The site on this target, citrate lyase holo-[acyl-carrier protein] synthase from Sulfurospirillum, mixes exposed hydrophobic side chains with many arginines and lysines. A binder has to cover the greasy parts while accommodating charged groups that are costly to remove from water.

Target sequence: MKSNSWLNEVLENREARVEKQTTLRKKYNLPVLSLTINIPGEIKKTPEALVVFEAALSCIEGLGINIAEKILTCKKTGYEALFCLHVQASQLKKLTCKIEESHPLGRLMDIDVIDEQGHILSRKSPRKCFVCEENAKVCARARKHSLSELSSYIKQKIDDYQASL

Starting nanobody (VHH): QVQLQESGGGLVQAGGSLRLSCAASGSIDRTLDMGWYRQAPGKEREFVATIDWDGDAVYADSVKGRFTISRDNAKNTVYLQMNSLKPEDTAVYYCAVGLAGGEWYDDSLSYWGQGTQVTVSS

Numbering runs sequentially along each chain, without an antibody scheme. All structures and binding effects here were computed, and none was measured. Each trial mutated the binder and was compared with the baseline, the best design up to that point.

## Trial 1: position 110

Ser110→His replaced a CDR3 residue that only grazed target Asn4 and Leu7. The design ranked about the same, and the baseline stayed. Histidine was just as peripheral, suggesting that little depended on this side chain.

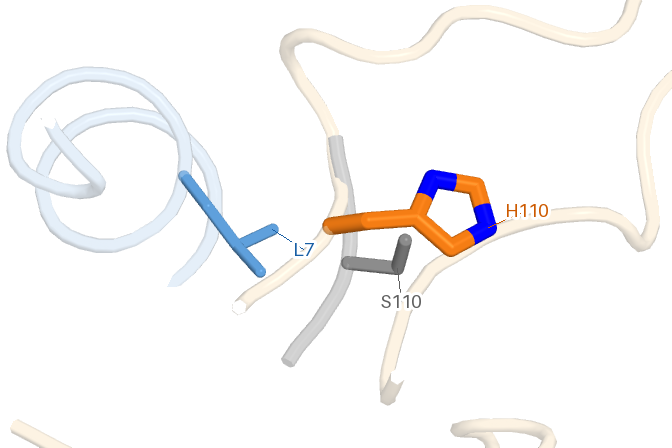
Ser110→His near target Leu7, with the old side chain gray, the new one orange and target residues blue. Throughout, dashed lines are the polar contacts of just the one model drawn; only those that persist from model to model count as bonds in the text.

## Trial 2: positions 103 and 110

Glu103→Tyr was paired with Ser110→Asn in CDR3. The glutamate had rested on target Pro40 and hydrogen-bonded to the Gly41 backbone. The pair came out ahead in the prediction and became the baseline. Tyr103 packed against target Asn38, Arg127, Phe130 and Ala136, while Asn110 remained marginal. Burying an aromatic ring is a plausible reason, though neither mutation was tested alone.

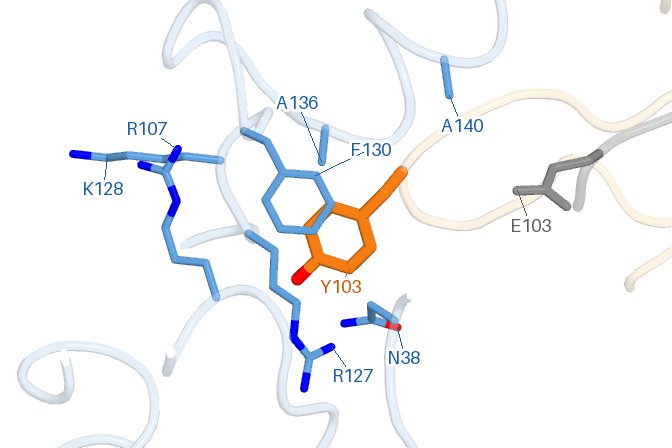
Glu103→Tyr among target Asn38, Arg127, Phe130 and Ala136, with the old binder laid onto the new pose.

## Trial 3: positions 30 and 52

Arg30→Leu changed a CDR1 residue with no steady contact, and Asp52→Glu a CDR2 residue lying against target Arg141. This design ranked better, so both were kept. Glu52 formed a salt bridge with target Lys137, and binder Asp61 gained one with target Lys144. Leu30 still had no steady partner. With contacts also shifting elsewhere, the gain could not be assigned to either mutation.

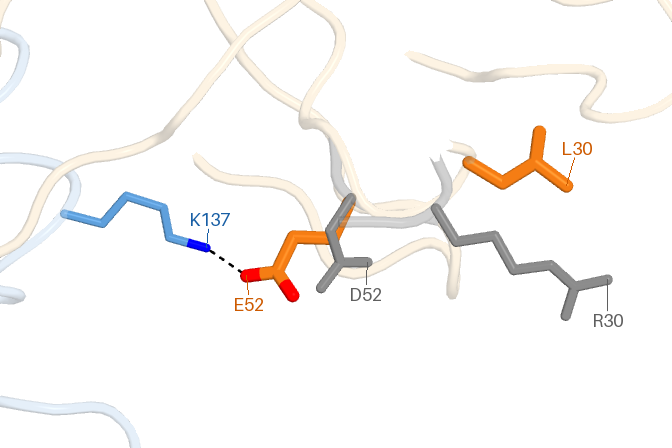
Asp52→Glu and Arg30→Leu with target Lys137, the old binder laid onto the new pose.

## Trial 4: positions 105 and 110

Tyr105→Asp removed a CDR3 ring that packed on target Ala140 and Arg141, while Asn110→Phe enlarged a residue brushing Leu7. The ranking was essentially unchanged, and neither was adopted. Asp105 made a salt bridge with Arg141, and Phe110 packed against that arginine. Lost packing on target Leu7 and Leu11 may have offset these additions.

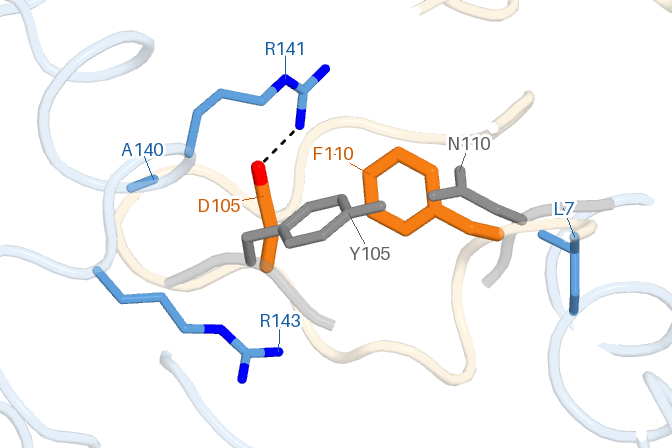
Tyr105→Asp and Asn110→Phe with target Leu7, Ala140, Arg141 and Arg143.

## Trial 5: positions 107 and 111

Asp107→Glu and Tyr111→Pro both altered CDR3. The aspartate had skimmed target Arg143, whereas the tyrosine had covered Leu7 and Leu11 and hydrogen-bonded to Asn8. The result came out behind in the prediction and was dropped. Glu107 gained nothing, and Pro111 retained only Leu7. Proline lacks tyrosine's reach and hydroxyl group, which may explain the loss.

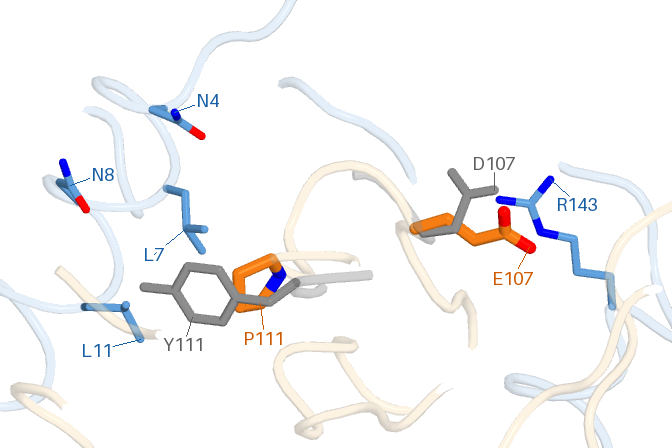
Tyr111→Pro and Asp107→Glu with target Leu7, Asn8, Leu11 and Arg143.

## Trial 6: positions 32, 33 and 105

Leu32→Arg and Asp33→Ala in CDR1 accompanied Tyr105→Arg. The leucine had touched target Leu11, the aspartate had paired with Arg141, and the tyrosine had lain on Ala140 and Arg141. The design ranked level with the baseline, which stayed. In a shifted pose, Arg32 paired with target Asp112 but approached the like-charged Arg14, and the other new residues made little contact. Binder Glu52 took over the Arg141 salt bridge, perhaps compensating.

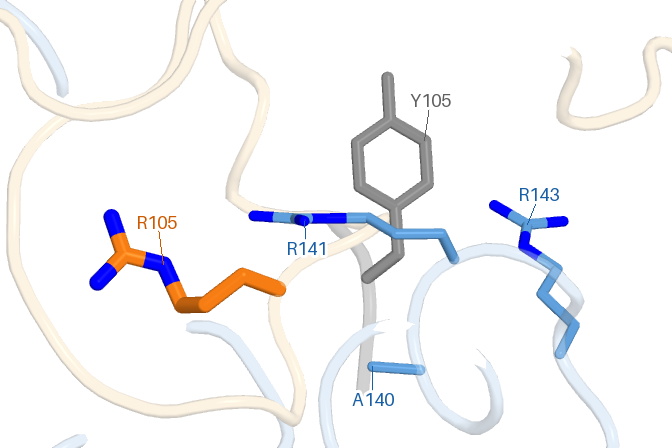
Tyr105→Arg with target Ala140, Arg141 and Arg143.

## Trial 7: position 99

Leu99→Pro changed a CDR3 residue nestled against target Val10, Leu11 and Arg14. The prediction hardly moved, and leucine was retained. Proline touched only Leu11, so the leucine's wider packing was apparently dispensable here.

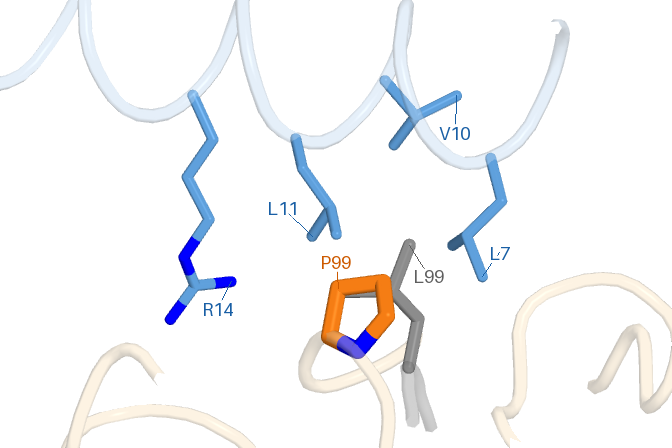
Leu99→Pro beside target Val10, Leu11 and Arg14.

## Trial 8: positions 99 and 106

Leu99→Met revisited that patch, together with Asp106→Trp at a CDR3 position in faint contact with target Glu42. This combination ranked far worse and was discarded. Met99 kept Val10 and Arg14, but Trp106 found no steady partner. The pose shifted, separating binder Tyr103 from target Arg107 and binder Asp61 from target Lys144. Since position 99 had tolerated proline, the bulky tryptophan was the likelier, though unproven, cause.

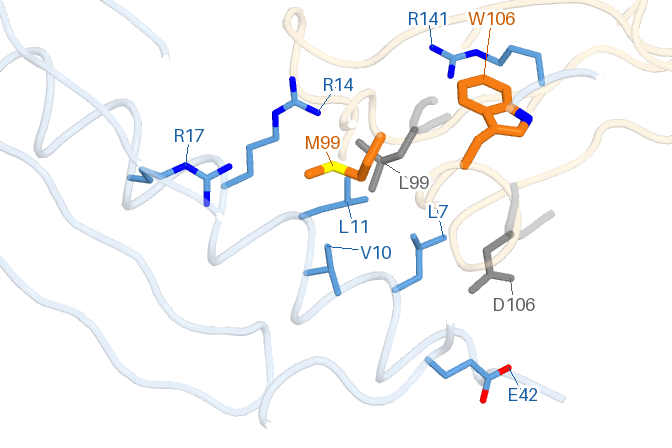
Leu99→Met and Asp106→Trp with target Val10, Leu11, Arg14 and Glu42.

## Trial 9: position 52

Glu52→Gln neutralized the residue that formed a salt bridge with target Lys137. It came out even in the prediction, leaving the baseline in place. Glutamine hydrogen-bonded to the same lysine, suggesting that a polar partner sufficed without a full charge.

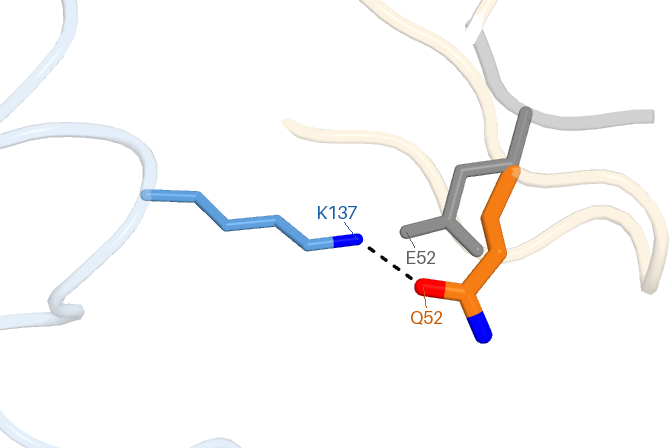
Glu52→Gln beside target Lys137.

## Trial 10: position 109

Leu109→Ile reshaped a CDR3 side chain resting on target Leu7. The variant ranked worse and was rejected. Isoleucine only brushed Trp6 and Leu7, despite being similarly hydrophobic. Its branch close to the backbone probably fitted this surface less well.

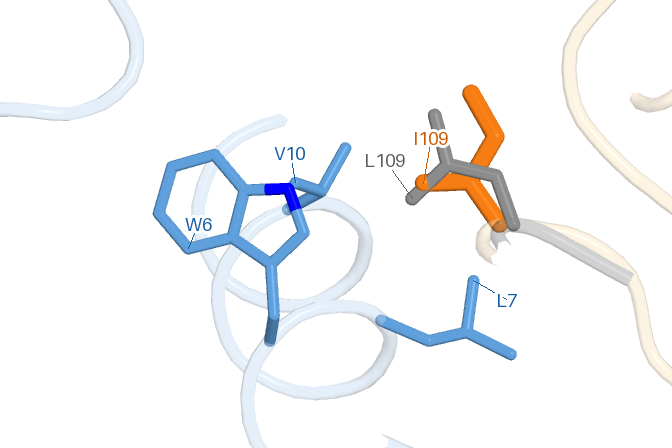
Leu109→Ile near target Trp6, Leu7 and Val10.

## Trial 11: positions 31, 54 and 98

Thr31→Gly, Asp54→Ser and Gly98→Glu touched each CDR in turn. The threonine had hydrogen-bonded to target Arg14, and the others had no steady contacts. Together they came out ahead in the prediction and formed the new baseline. Gly31 bonded to Arg14 through its backbone, Ser54 hydrogen-bonded to target Ser122, and Glu98 made a salt bridge with target Arg141. Binder Ser27 and Leu30 also engaged target Glu15 and Arg14, respectively. Better polar pairing probably helped, but the individual contributions were not separated.

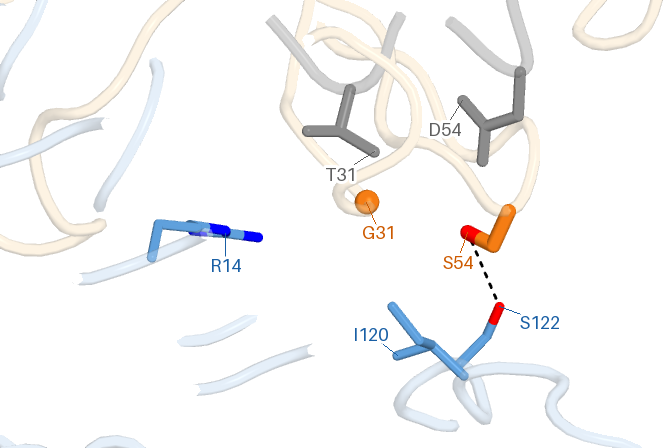
Thr31→Gly and Asp54→Ser with target Arg14, Ile120 and Ser122.

## Trial 12: positions 32 and 108

Leu32→Val shortened a residue lying on target Arg14, and Ser108→Tyr enlarged a CDR3 residue grazing Lys2 and Leu7. The baseline held, as this design ranked worse. Val32 still touched Arg14, while Tyr108 packed on target Glu42 and hydrogen-bonded to the Gly41 and Glu42 backbone. These contacts did not explain the decline.

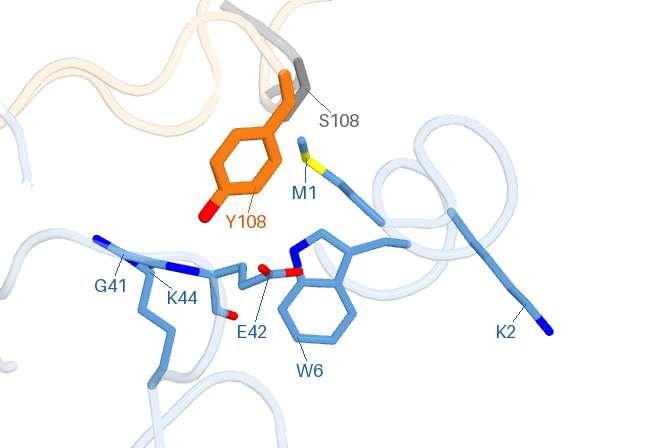
Ser108→Tyr with target Lys2, Gly41 and Glu42.

## Trial 13: positions 103, 104 and 109

Tyr103→Trp, Trp104→Met and Leu109→Phe rearranged CDR3's large side chains. Tyr103 had packed on target Asn38, Arg127 and Ala136. Trp104 had packed and hydrogen-bonded along the Asn38–Pro40 stretch, and Leu109 had skimmed Trp6, Leu7 and Val10. The set came out behind in the prediction and was not kept. Trp103 reached target Arg107 and Phe130, and Phe109 settled on Trp6, Val10 and Lys44. Met104 preserved the packing but lost the hydrogen bonds, one possible cost.

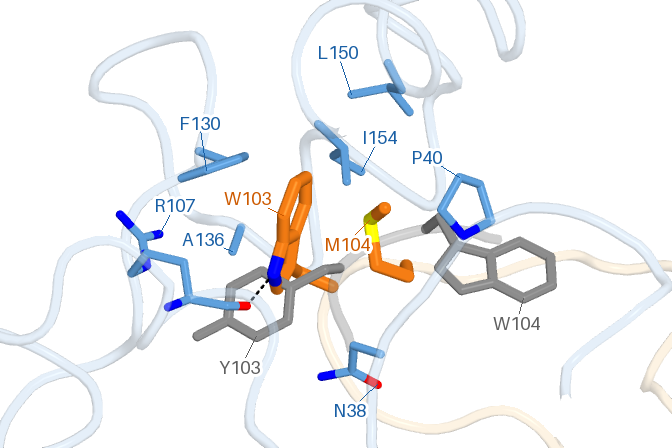
Tyr103→Trp and Trp104→Met with target Asn38, Pro40, Arg107 and Phe130.

## Trial 14: positions 27, 103 and 105

Ser27→Arg in CDR1 joined Tyr103→Trp and Tyr105→Glu. The serine had touched target Leu11 and hydrogen-bonded to Glu15, Tyr103 sat as before, and Tyr105 covered Ala140 and Arg141. Ranking worse, the design was set aside. Arg27 and Glu105 formed salt bridges with target Glu15 and Lys44, respectively, but gave up their former packing on Leu11 and Ala140. Trp103 contacted target Met109 and Asp110. Its presence in this loss and the previous one hinted at a poorer fit than tyrosine, although it was never isolated.

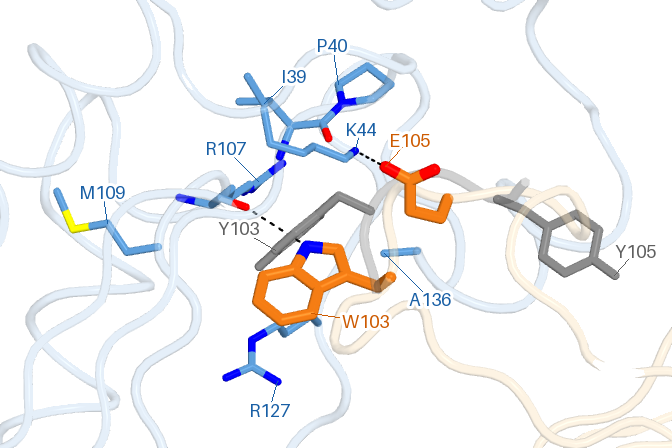
Tyr103→Trp and Tyr105→Glu with target Lys44, Arg107, Met109 and Arg127.

## Trial 15: position 52

Glu52→Asp shortened the acid paired with target Lys137. The ranking showed no real change, and glutamate stayed. Aspartate preserved the salt bridge, so length seemed to matter little, and Trial 3's gain may have owed more to Leu30.

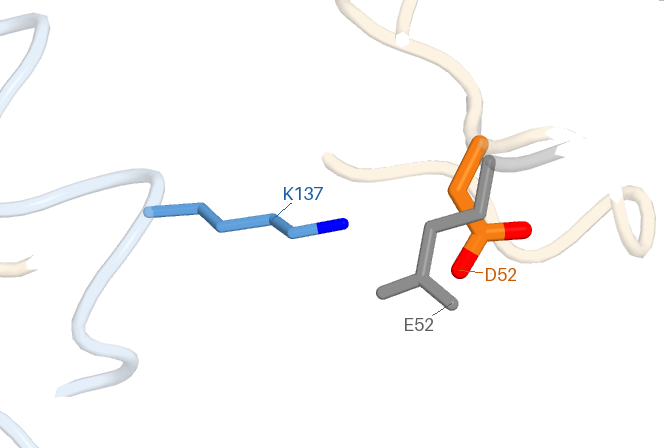
Glu52→Asp beside target Lys137.

## Trial 16: position 102

Gly102→Ile added a side chain where CDR3 had only skirted target Asn38, Ala136, Lys137 and Arg141. It ranked better and became the baseline. Isoleucine packed against target Arg127 and Lys137, and binder Trp104 gained contact with target Ser146 and Leu147. Arginine and lysine have hydrocarbon stems, and covering them probably accounted for part of the gain.

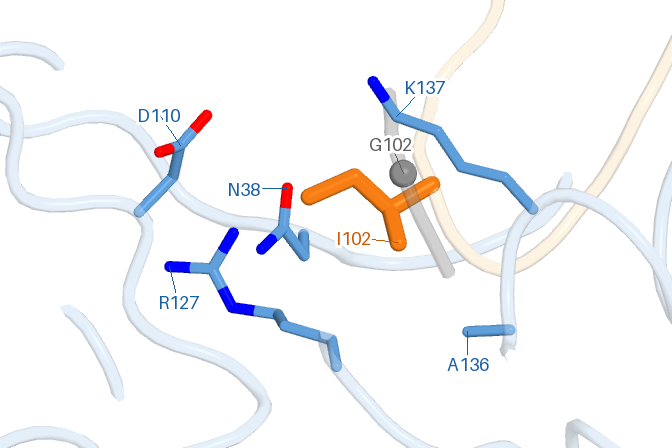
Gly102→Ile among target Asn38, Arg127, Ala136 and Lys137.

## What the predictions favor

The best design carried Arg30→Leu, Thr31→Gly, Asp52→Glu, Asp54→Ser, Gly98→Glu, Gly102→Ile, Glu103→Tyr and Ser110→Asn. It ranked far better than the start, with a confidently predicted interface.

Final sequence: QVQLQESGGGLVQAGGSLRLSCAASGSIDLGLDMGWYRQAPGKEREFVATIEWSGDAVYADSVKGRFTISRDNAKNTVYLQMNSLKPEDTAVYYCAVELAGIYWYDDSLNYWGQGTQVTVSS

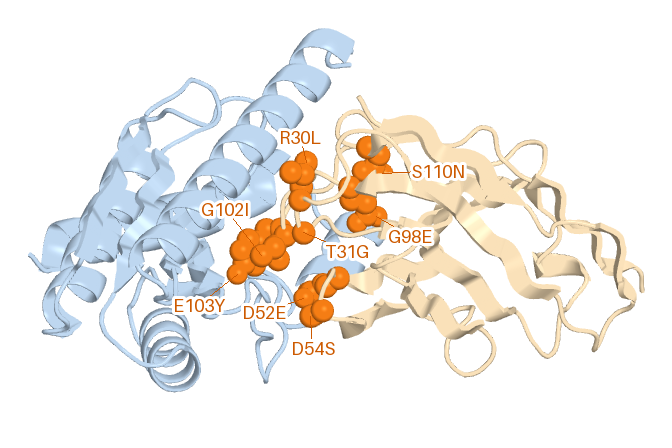
The final complex, with the target pale blue, the binder pale orange and side chains that differ from the start as orange spheres.

The predictions favored hydrophobic cover for the target's Leu7–Val18 helical face, supplied by binder Leu30, Leu99 and Tyr111, with CDR1 backbone groups meeting target Arg14. They also favored a well-packed CDR3: Ile102 against target Arg127 and Lys137, Tyr103 by Phe130 and Ala136, and Trp104 by Pro40 and Leu147. Of the retained mutations, only Ile102 was tested alone.

The target's basic residues suited acidic or polar partners, with binder Glu98 facing Arg141 and glutamate, aspartate or glutamine at position 52 facing Lys137. Binder position 110 appeared permissive.

The predictions argued against isoleucine at binder position 109 and, less certainly because other mutations came with them, against tryptophan at 103 or 106, tyrosine at 108, and replacing Trp104 or Tyr111. New salt bridges did not reliably improve predicted binding when existing packing was lost.